# A helical minibinder against the methyltransferase RsmD

The starting design is a 63-residue minibinder that finds no well-defined position on its target, the 16S rRNA (guanine(966)-N(2))-methyltransferase RsmD from Myxococcota. Nothing here is measured: structures and binding effects alike are computational predictions.

Target sequence: MRITGGKLRGQTLKAPEARGVRPSADRVREAVGSILAARDAFAGARVLDLFAGSGAYGFEALSRGASSVVAVDRLPLALQTIQSNARRLGVTIDTQRADLLGSPARSLAMLASYAPFDLVFVDPPYEEIEKLPSILDSFTEQGILQQGALLVVEGPSVKRPPDFEHLAPLRVYRYGDTQIALFVNEGKRKKDS

Starting design: DEDDEDDIEMLLILKAFVKYNGPYMTVEEIKKRFLETVKDIFPEENVEIFAKNFSDLYEKVKK

Modelled complex:
């Protein structure tokens, strides 16, 4: 797989050789990168890459002008692969091992030292997408996300996008079997009326 | 309608393509990469309009 845009475009990323790590398609990542660039989402952004896998979204963001990336995965081999790619490319990514769904309170405590984030990528195992509100609504409640932060959720086109209490849907894009859903953190003081 | 929203977003994507790739790519390379990117995102008829009018749209977003 490769970085699709920005100053590192064309550089190759090695994927971890572990079961349960699904590489995102270069074409889907290029589309996501282009959509976010059109929204001025990268420049200076503090990026959170949840379920990071190979770290492809985090590296894409750095290449396109993000200021920092924290990459989170429960698999040590995924995080080791991310650090190996970062060293080869001459960039820095902070890696953190966490089981976001199995240990949400511990995960929130760890992320608080890096908060707030401006741009969040979420590419979970597809069978876990319906569990996302239980942790990501806590992110908005705990100040993990900057007001106006963008959240990008990748999933299968056959599933509905997650329904969050505090993250407002912006747009859904479909690329065959893959769905990209964008959300924005409107903050905890938004009025309903 | 959704066609207007798609056209607006494609124009913003083109503007970003020109901003970030203009120093490194020719106009023809930008056109090729832009069209390859948007054809998988947006309806074919919208993409074909952008391809047909690319030179005018490119000059519009360059400013």
């Amino acid at each position: 797989m490769r970085i699709t845009g920005g100053k590192l475009r064309g550089q190759t990323l090695k994927a971890p050789e572990a079961r349960g790590v699904r590489p995102s398609a270069d074409r889907v990542r290029e589309a996501v990168g282009s959509i976010l660039a059109a929204r001025d989402a990268f420049a200076g952004a503090r990026v959170l890459d949840l379920f990071a896998g190979s770290g492809a979204y985090g590296f894409e963001a750095l290449s396109r002008g993000a200021s920092s990336v924290v990459a989170v995965d429960r698999l040590p081999l995924a995080l080791q692969t991310i650090q190996s790619n970062a060293r080869r490319l001459g960039v820095t990514i902070d890696t953190q091992r966490a089981d976001l769904l199995g240990s949400p309170a511990r995960s929130l405590a760890m992320l608080a030292s890096y908060a707030p984030f401006d741009l969040v990528f979420v590419d979970p195992p597809y069978e876990e997408i319906e569990k996302l509100p239980s942790i990501l609504d806590s992110f908005t409640e705990q100040g993990i996300l900057q007001q106006g932060a963008l959240l990008v959720v990748e999933g299968p086109s056959v599933k509905r996008p997650p329904d969050f209490e505090h993250l407002a849907p912006l747009r859904v894009y479909r690329y065959g079997d893959t769905q990209i859903a964008l959300f924005v953190n409107e903050g905890k003081r938004k009025k309903d009326s | 309608d959704e066609d207007d929203e798609d056209d607006i977003e494609m124009l913003l994507i083109l503007k970003a393509f020109v901003k970030y790739n203009g120093p490194y790519m020719t106009v023809e390379e930008i056109k090729k990469r832009f069209l390859e990117t948007v054809k998988d995102i947006f309806p074919e008829e919208n993409v074909e309009i952008f391809a047909k009018n690319f030179s005018d749209l490119y000059e519009k977003v360059k400013k």

Target residues are always labelled as such, and all others belong to the binder. Each design is made from the running best, initially the starting design.

## The two helices and the target's tyrosines

With F17->Y in helix 1 and D40->N in helix 2, the modelled complex seems more tightly bound. The binder now takes a definite position. Y17 hydrogen-bonds to target E30 and S34, which a phenylalanine side chain cannot do, while the neutral amide of N40 rests against target Y175 and hydrogen-bonds to it. Either substitution may account for the gain, and both are carried forward.

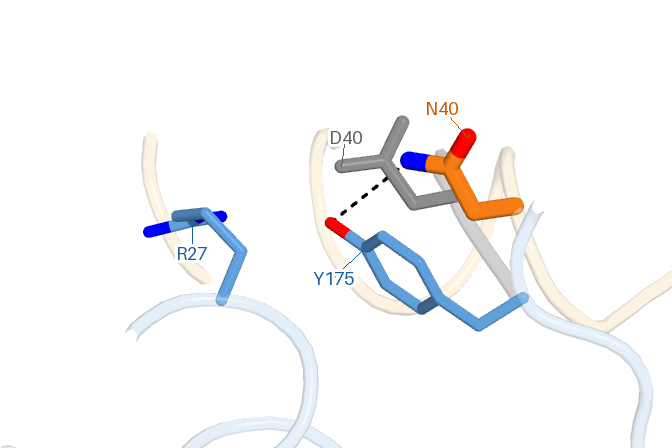
D40->N beside target R27 and Y175, with the old side chain in gray, the new one in orange and target residues in blue. Each close-up shows one of several predicted models, with close polar atoms joined by dashes; the text counts only contacts that most of the models share.

Due to E9->D and Y17->F, both in helix 1, the predicted interaction is severely undermined. In the running best, E9 forms salt bridges with target R39 and R171 and lies against target Y173, with a hydrogen bond to it. Aspartate keeps the charge but has less reach, and phenylalanine removes the hydroxyl at position 17. Either could explain why the binder can no longer be placed reliably.

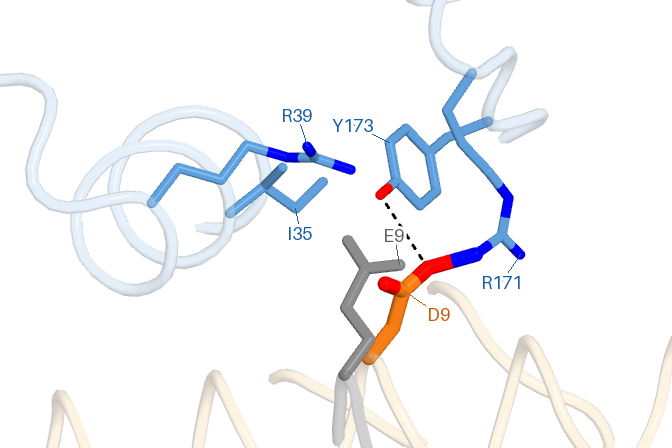
E9->D among target I35, R39, R171 and Y173.

Carrying T37->K and N40->I in helix 2, the binder is expected to bind far worse than the running best. T37 had touched target A31, and N40 had bonded to target Y175. A long, charged lysine may suit the small alanine patch poorly, and isoleucine has no polar group, but the design has no settled position in which to check either idea.

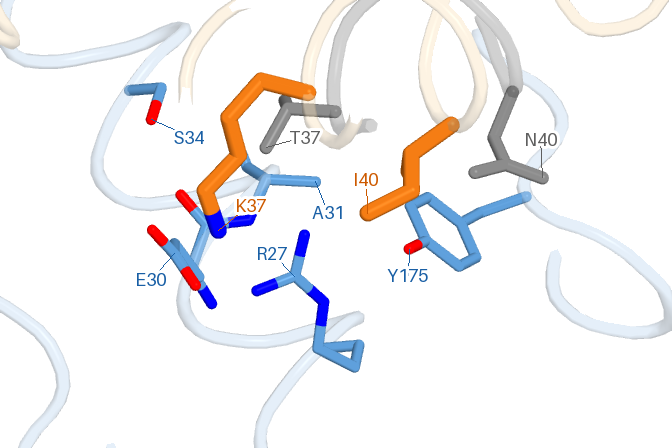
N40->I and T37->K, overlaid on the earlier design's pose, with target R27, E30, A31, S34 and Y175.

## Charged patches and the adjoining loops

Once M25->W in a loop and R33->K in helix 2 are introduced, the binder is predicted to hold the target much more loosely. Its placement becomes uncertain. M25 had leaned on target R9, while R33, despite lying near target R9 and R27, had paired with target E30 and hydrogen-bonded to the backbone of target T4. Lysine may be unable to serve both partners as the broad guanidinium does, or tryptophan may be too bulky.

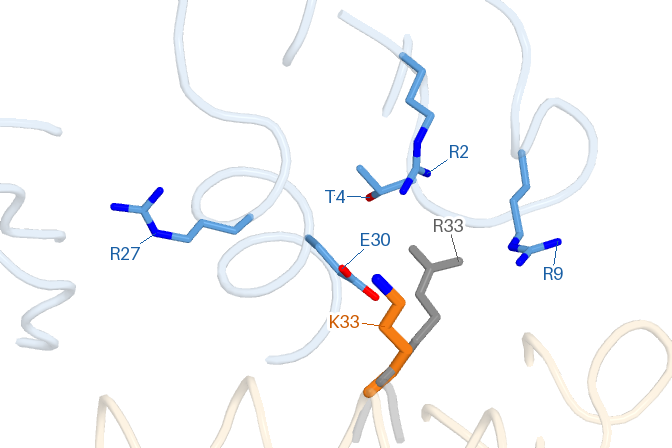
R33->K near target R2, T4, R9, R27 and E30.

Judged against the running best, E9->F with the loop substitution F42->Y confers greatly diminished predicted binding. No clear binding mode remains. Phenylalanine cannot replace the salt bridges to target R39 and R171, a plausible cause. F42 had only grazed target R171 and Y173, though the effect of its added hydroxyl cannot be separated out.

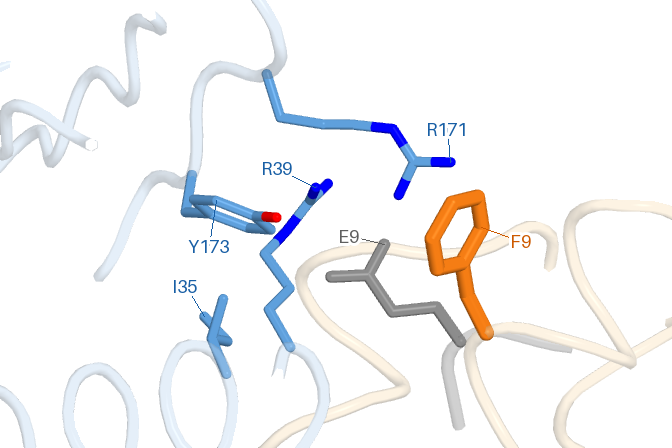
E9->F among target I35, R39, R171 and Y173.

With D6->A and L12->F in helix 1, the computed complex seems far more loosely bound. The partners lose their defined arrangement. Alanine gives up the salt bridge from D6 to target R171, and phenylalanine puts a rigid ring where L12 had just brushed target A38. Lost charge and added bulk are both possible causes.

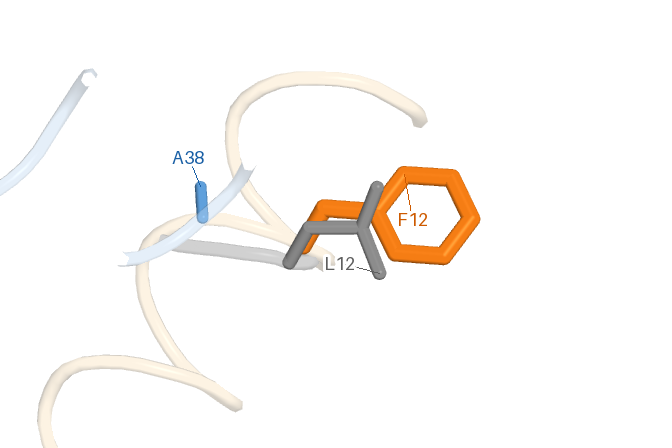
L12->F opposite target A38.

## The small residues of the target helix

Due to A16->L and Y17->R, the modelled interaction is greatly weakened. A16 had sat against target A37, a close approach that may leave no room for leucine. Arginine could in principle pair with target E30, a partner of Y17, but no dependable arrangement emerges to support this.

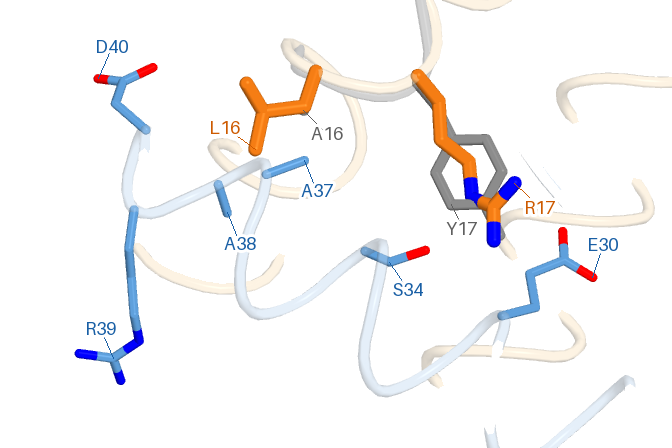
Y17->R and A16->L, overlaid on the earlier design's pose, with target E30, S34, A37 and A38.

Carrying T37->M and I41->L in helix 2, the binder is predicted to bind better than the running best. M37 keeps the contact with target A31 and also reaches target S34. L41 retains target Y173 and Y175 and adds target A31 and I35. Nearby, F42 settles against target Y173, although Y17 loses its hydrogen bond to target S34. The pair probably fills the nonpolar surface between the target's helix and strand more completely, and both substitutions are kept.

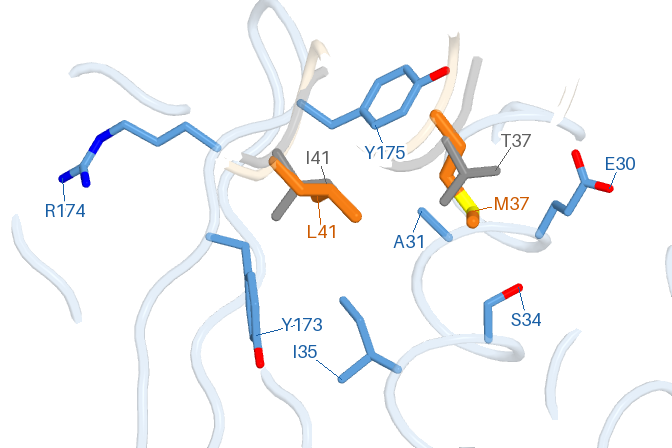
I41->L and T37->M with target A31, S34, I35, Y173 and Y175.

## The polar rim

Once D6->E and R33->M are introduced, the binder is expected to bind more loosely. E6 preserves the salt bridge to target R171. Methionine relieves the closeness of R33 to the like-charged target R9, but trades a salt bridge with target E30 for a glancing contact, and E36 loses its bridge to target R27. The lost ion pairs appear to outweigh the relief.

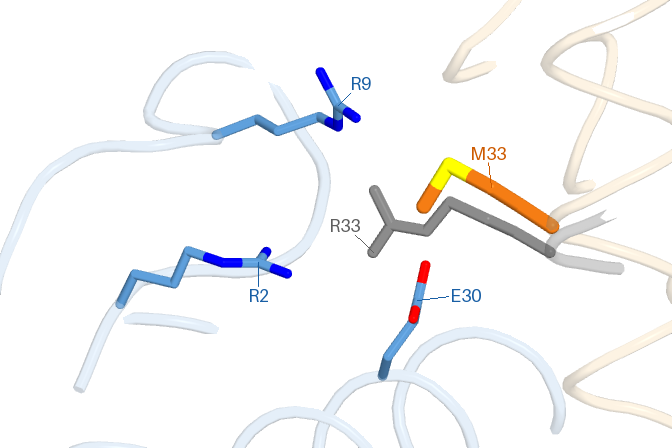
R33->M near target R2, R9 and E30.

Judged against the running best, Y20->F and N21->D in helix 1 confer diminished predicted binding. Y20 had rested on target A37 and hydrogen-bonded to the backbone of target R64, whereas F20 makes no lasting contact. Position 21 exchanges a hydrogen bond to target R9 for one to the backbone of target G6. I13 also loses its packing with target I35 and A38, and L41 with target A31, suggesting that changes at the rim can loosen the centre.

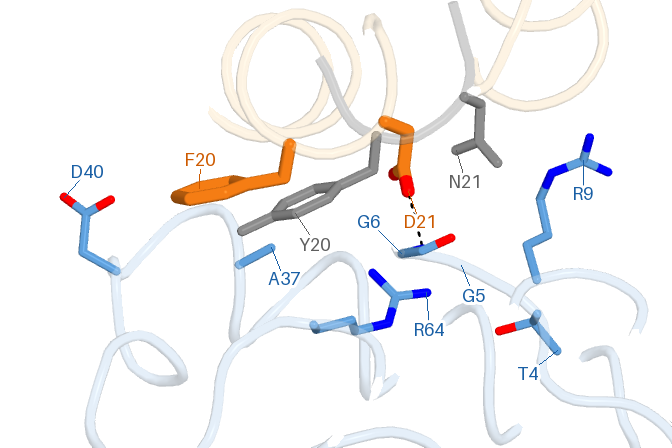
N21->D and Y20->F with target G6, R9, A37 and R64.

With E9->R and Y20->M, the modelled complex seems much more loosely bound. The binder has no reliable position. Arginine brings a positive charge to the site facing target R39 and R171, where repulsion is likely, and methionine lacks the hydroxyl suited to the backbone of target R64.

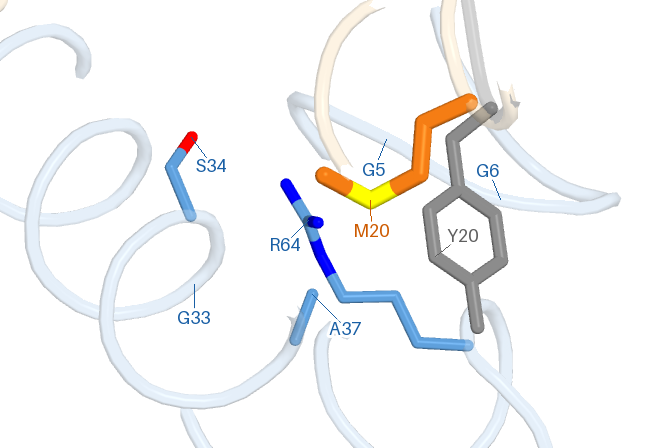
Y20->M, overlaid on the earlier design's pose, with target G5, G6, S34, A37 and R64.

## The aromatic strand and the flanking arginines

Due to E36->W in helix 2 and F42->E, the predicted interaction is badly undermined. Tryptophan removes the salt bridge to target R27, and glutamate puts a charge where a ring had met target Y173. The binder no longer sits in any definite way.

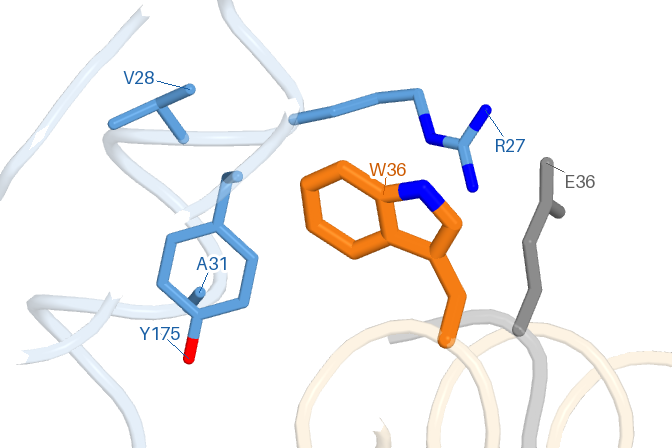
E36->W near target R27, V28, A31 and Y175.

Carrying E36->M and F42->V, the binder is again expected to bind far worse than the running best. These milder substitutions also leave its position unresolved. Both designs remove the acid facing target R27 and the ring against target Y173, so at least one of those features probably matters.

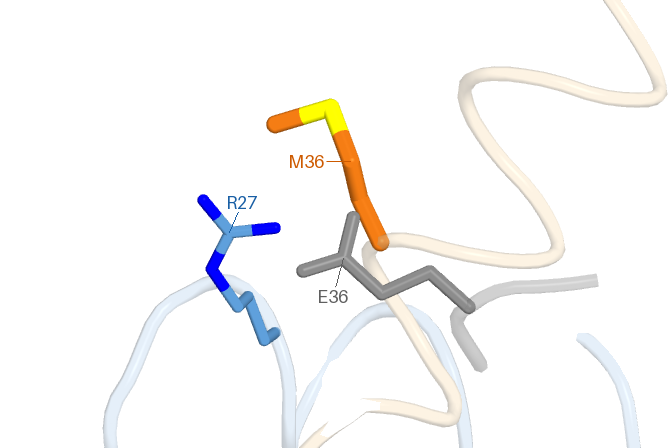
E36->M beside target R27.

Once E9->I and M25->A are introduced, the binder is predicted to bind much more loosely. I9 only skims target R39, R171 and Y173, without the salt bridges or hydrogen bond, and A25 loses the contact with target R9. L12 gains packing with target A38, but I13 loses it, and Y20 leaves target A37. Although never changed alone, E9 looks important, since every design that replaces it fares much worse in the predictions.

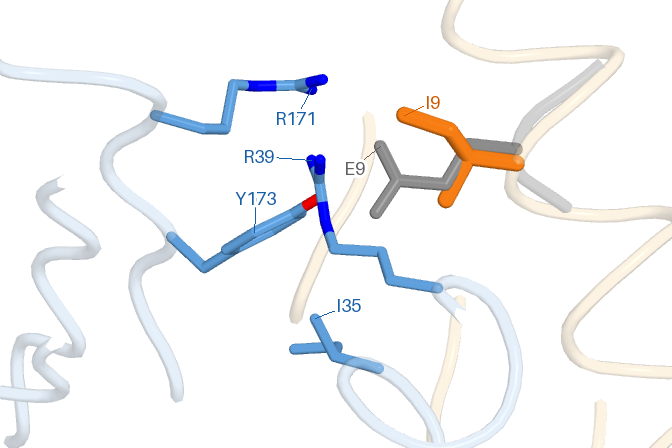
E9->I among target I35, R39, R171 and Y173.

Judged against the running best, Y17->Q and L41->M confer sharply diminished computed binding. Glutamine hydrogen-bonds to target S34 but gives up the tyrosine's bond and packing with target E30. M41 keeps target I35, Y173 and Y175 but misses target A31. I13 also slips from target I35, and F42 from target Y173. The more flexible side chains may support the surrounding packing less well.

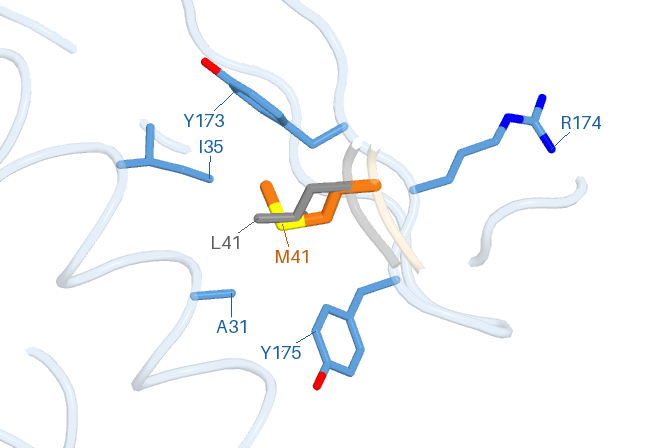
L41->M with target A31, I35, Y173, R174 and Y175.

## The target's glycine-rich loop

With D1->S at the binder's N terminus and Y20->D, the modelled complex seems far more tightly bound. Position 20 leaves target A37 and R64 for the target's loop. D20 hydrogen-bonds to the backbone of target G6 and engages target R9 through both a salt bridge and a hydrogen bond from its own backbone. A short carboxylate plausibly suits this combination of accessible backbone and arginine. Position 1 has no persistent target contact before or after, so D20 is the likelier cause, though it is not tested alone. Both substitutions are kept.

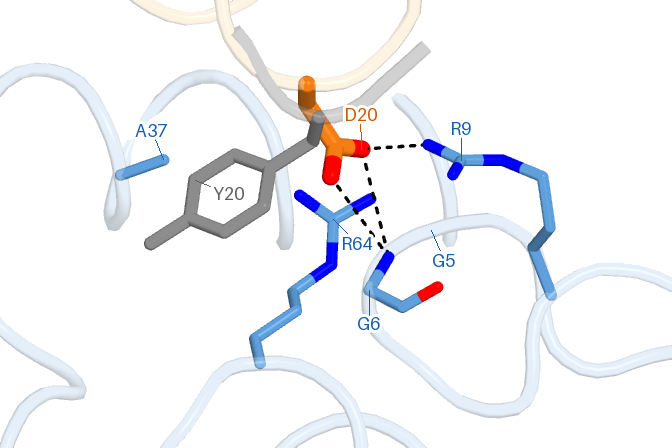
Y20->D with target G5, G6, R9, A37 and R64.

## The interface as a whole

This last design is the best overall. It carries D1->S, F17->Y, Y20->D, T37->M, D40->N and I41->L, has a confidently modelled interface, and is predicted to bind far better than the start.

Final design: SEDDEDDIEMLLILKAYVKDNGPYMTVEEIKKRFLEMVKNLFPEENVEIFAKNFSDLYEKVKK

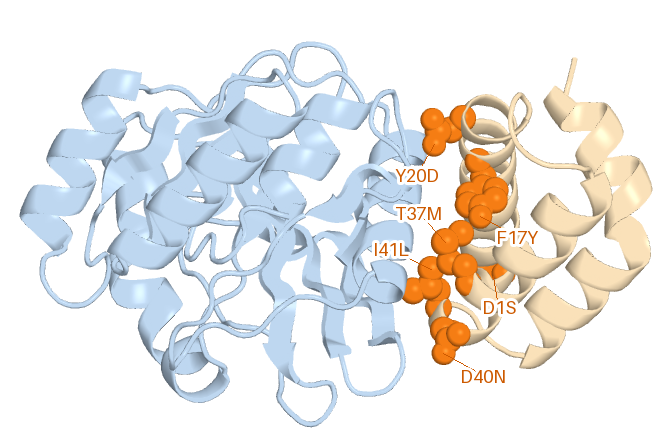
The final complex, with the target in pale blue, the binder in pale orange and the side chains that differ from the start as orange spheres.

The predictions favor a closely fitted nonpolar centre. I13 covers target S34, I35 and A38, and a small A16 meets target A37. M37 lies over target A31 and S34, L41 spans the target's helix and strand, and the ring of F42 and the neutral N40 meet target Y173 and Y175 respectively.

Around this centre, they favor acids facing the target's arginines: E9 for target R39 and R171, D6 for target R171, and D20 for target R9, which N21 and Y24 also contact. Target E30 is best served by tyrosine at 17 and arginine at 33. E36 may be worth keeping, although its bridge to target R27 is not among the final contacts.

Because substitutions come in pairs, warnings about single positions remain inferences. The predictions argue against shortening, neutralizing or reversing the acid at 9, against removing the hydroxyl at 17 or the ring at 42, and against adding bulk at 12 and 16 or a positive charge at 37, where the binder faces the target's alanines.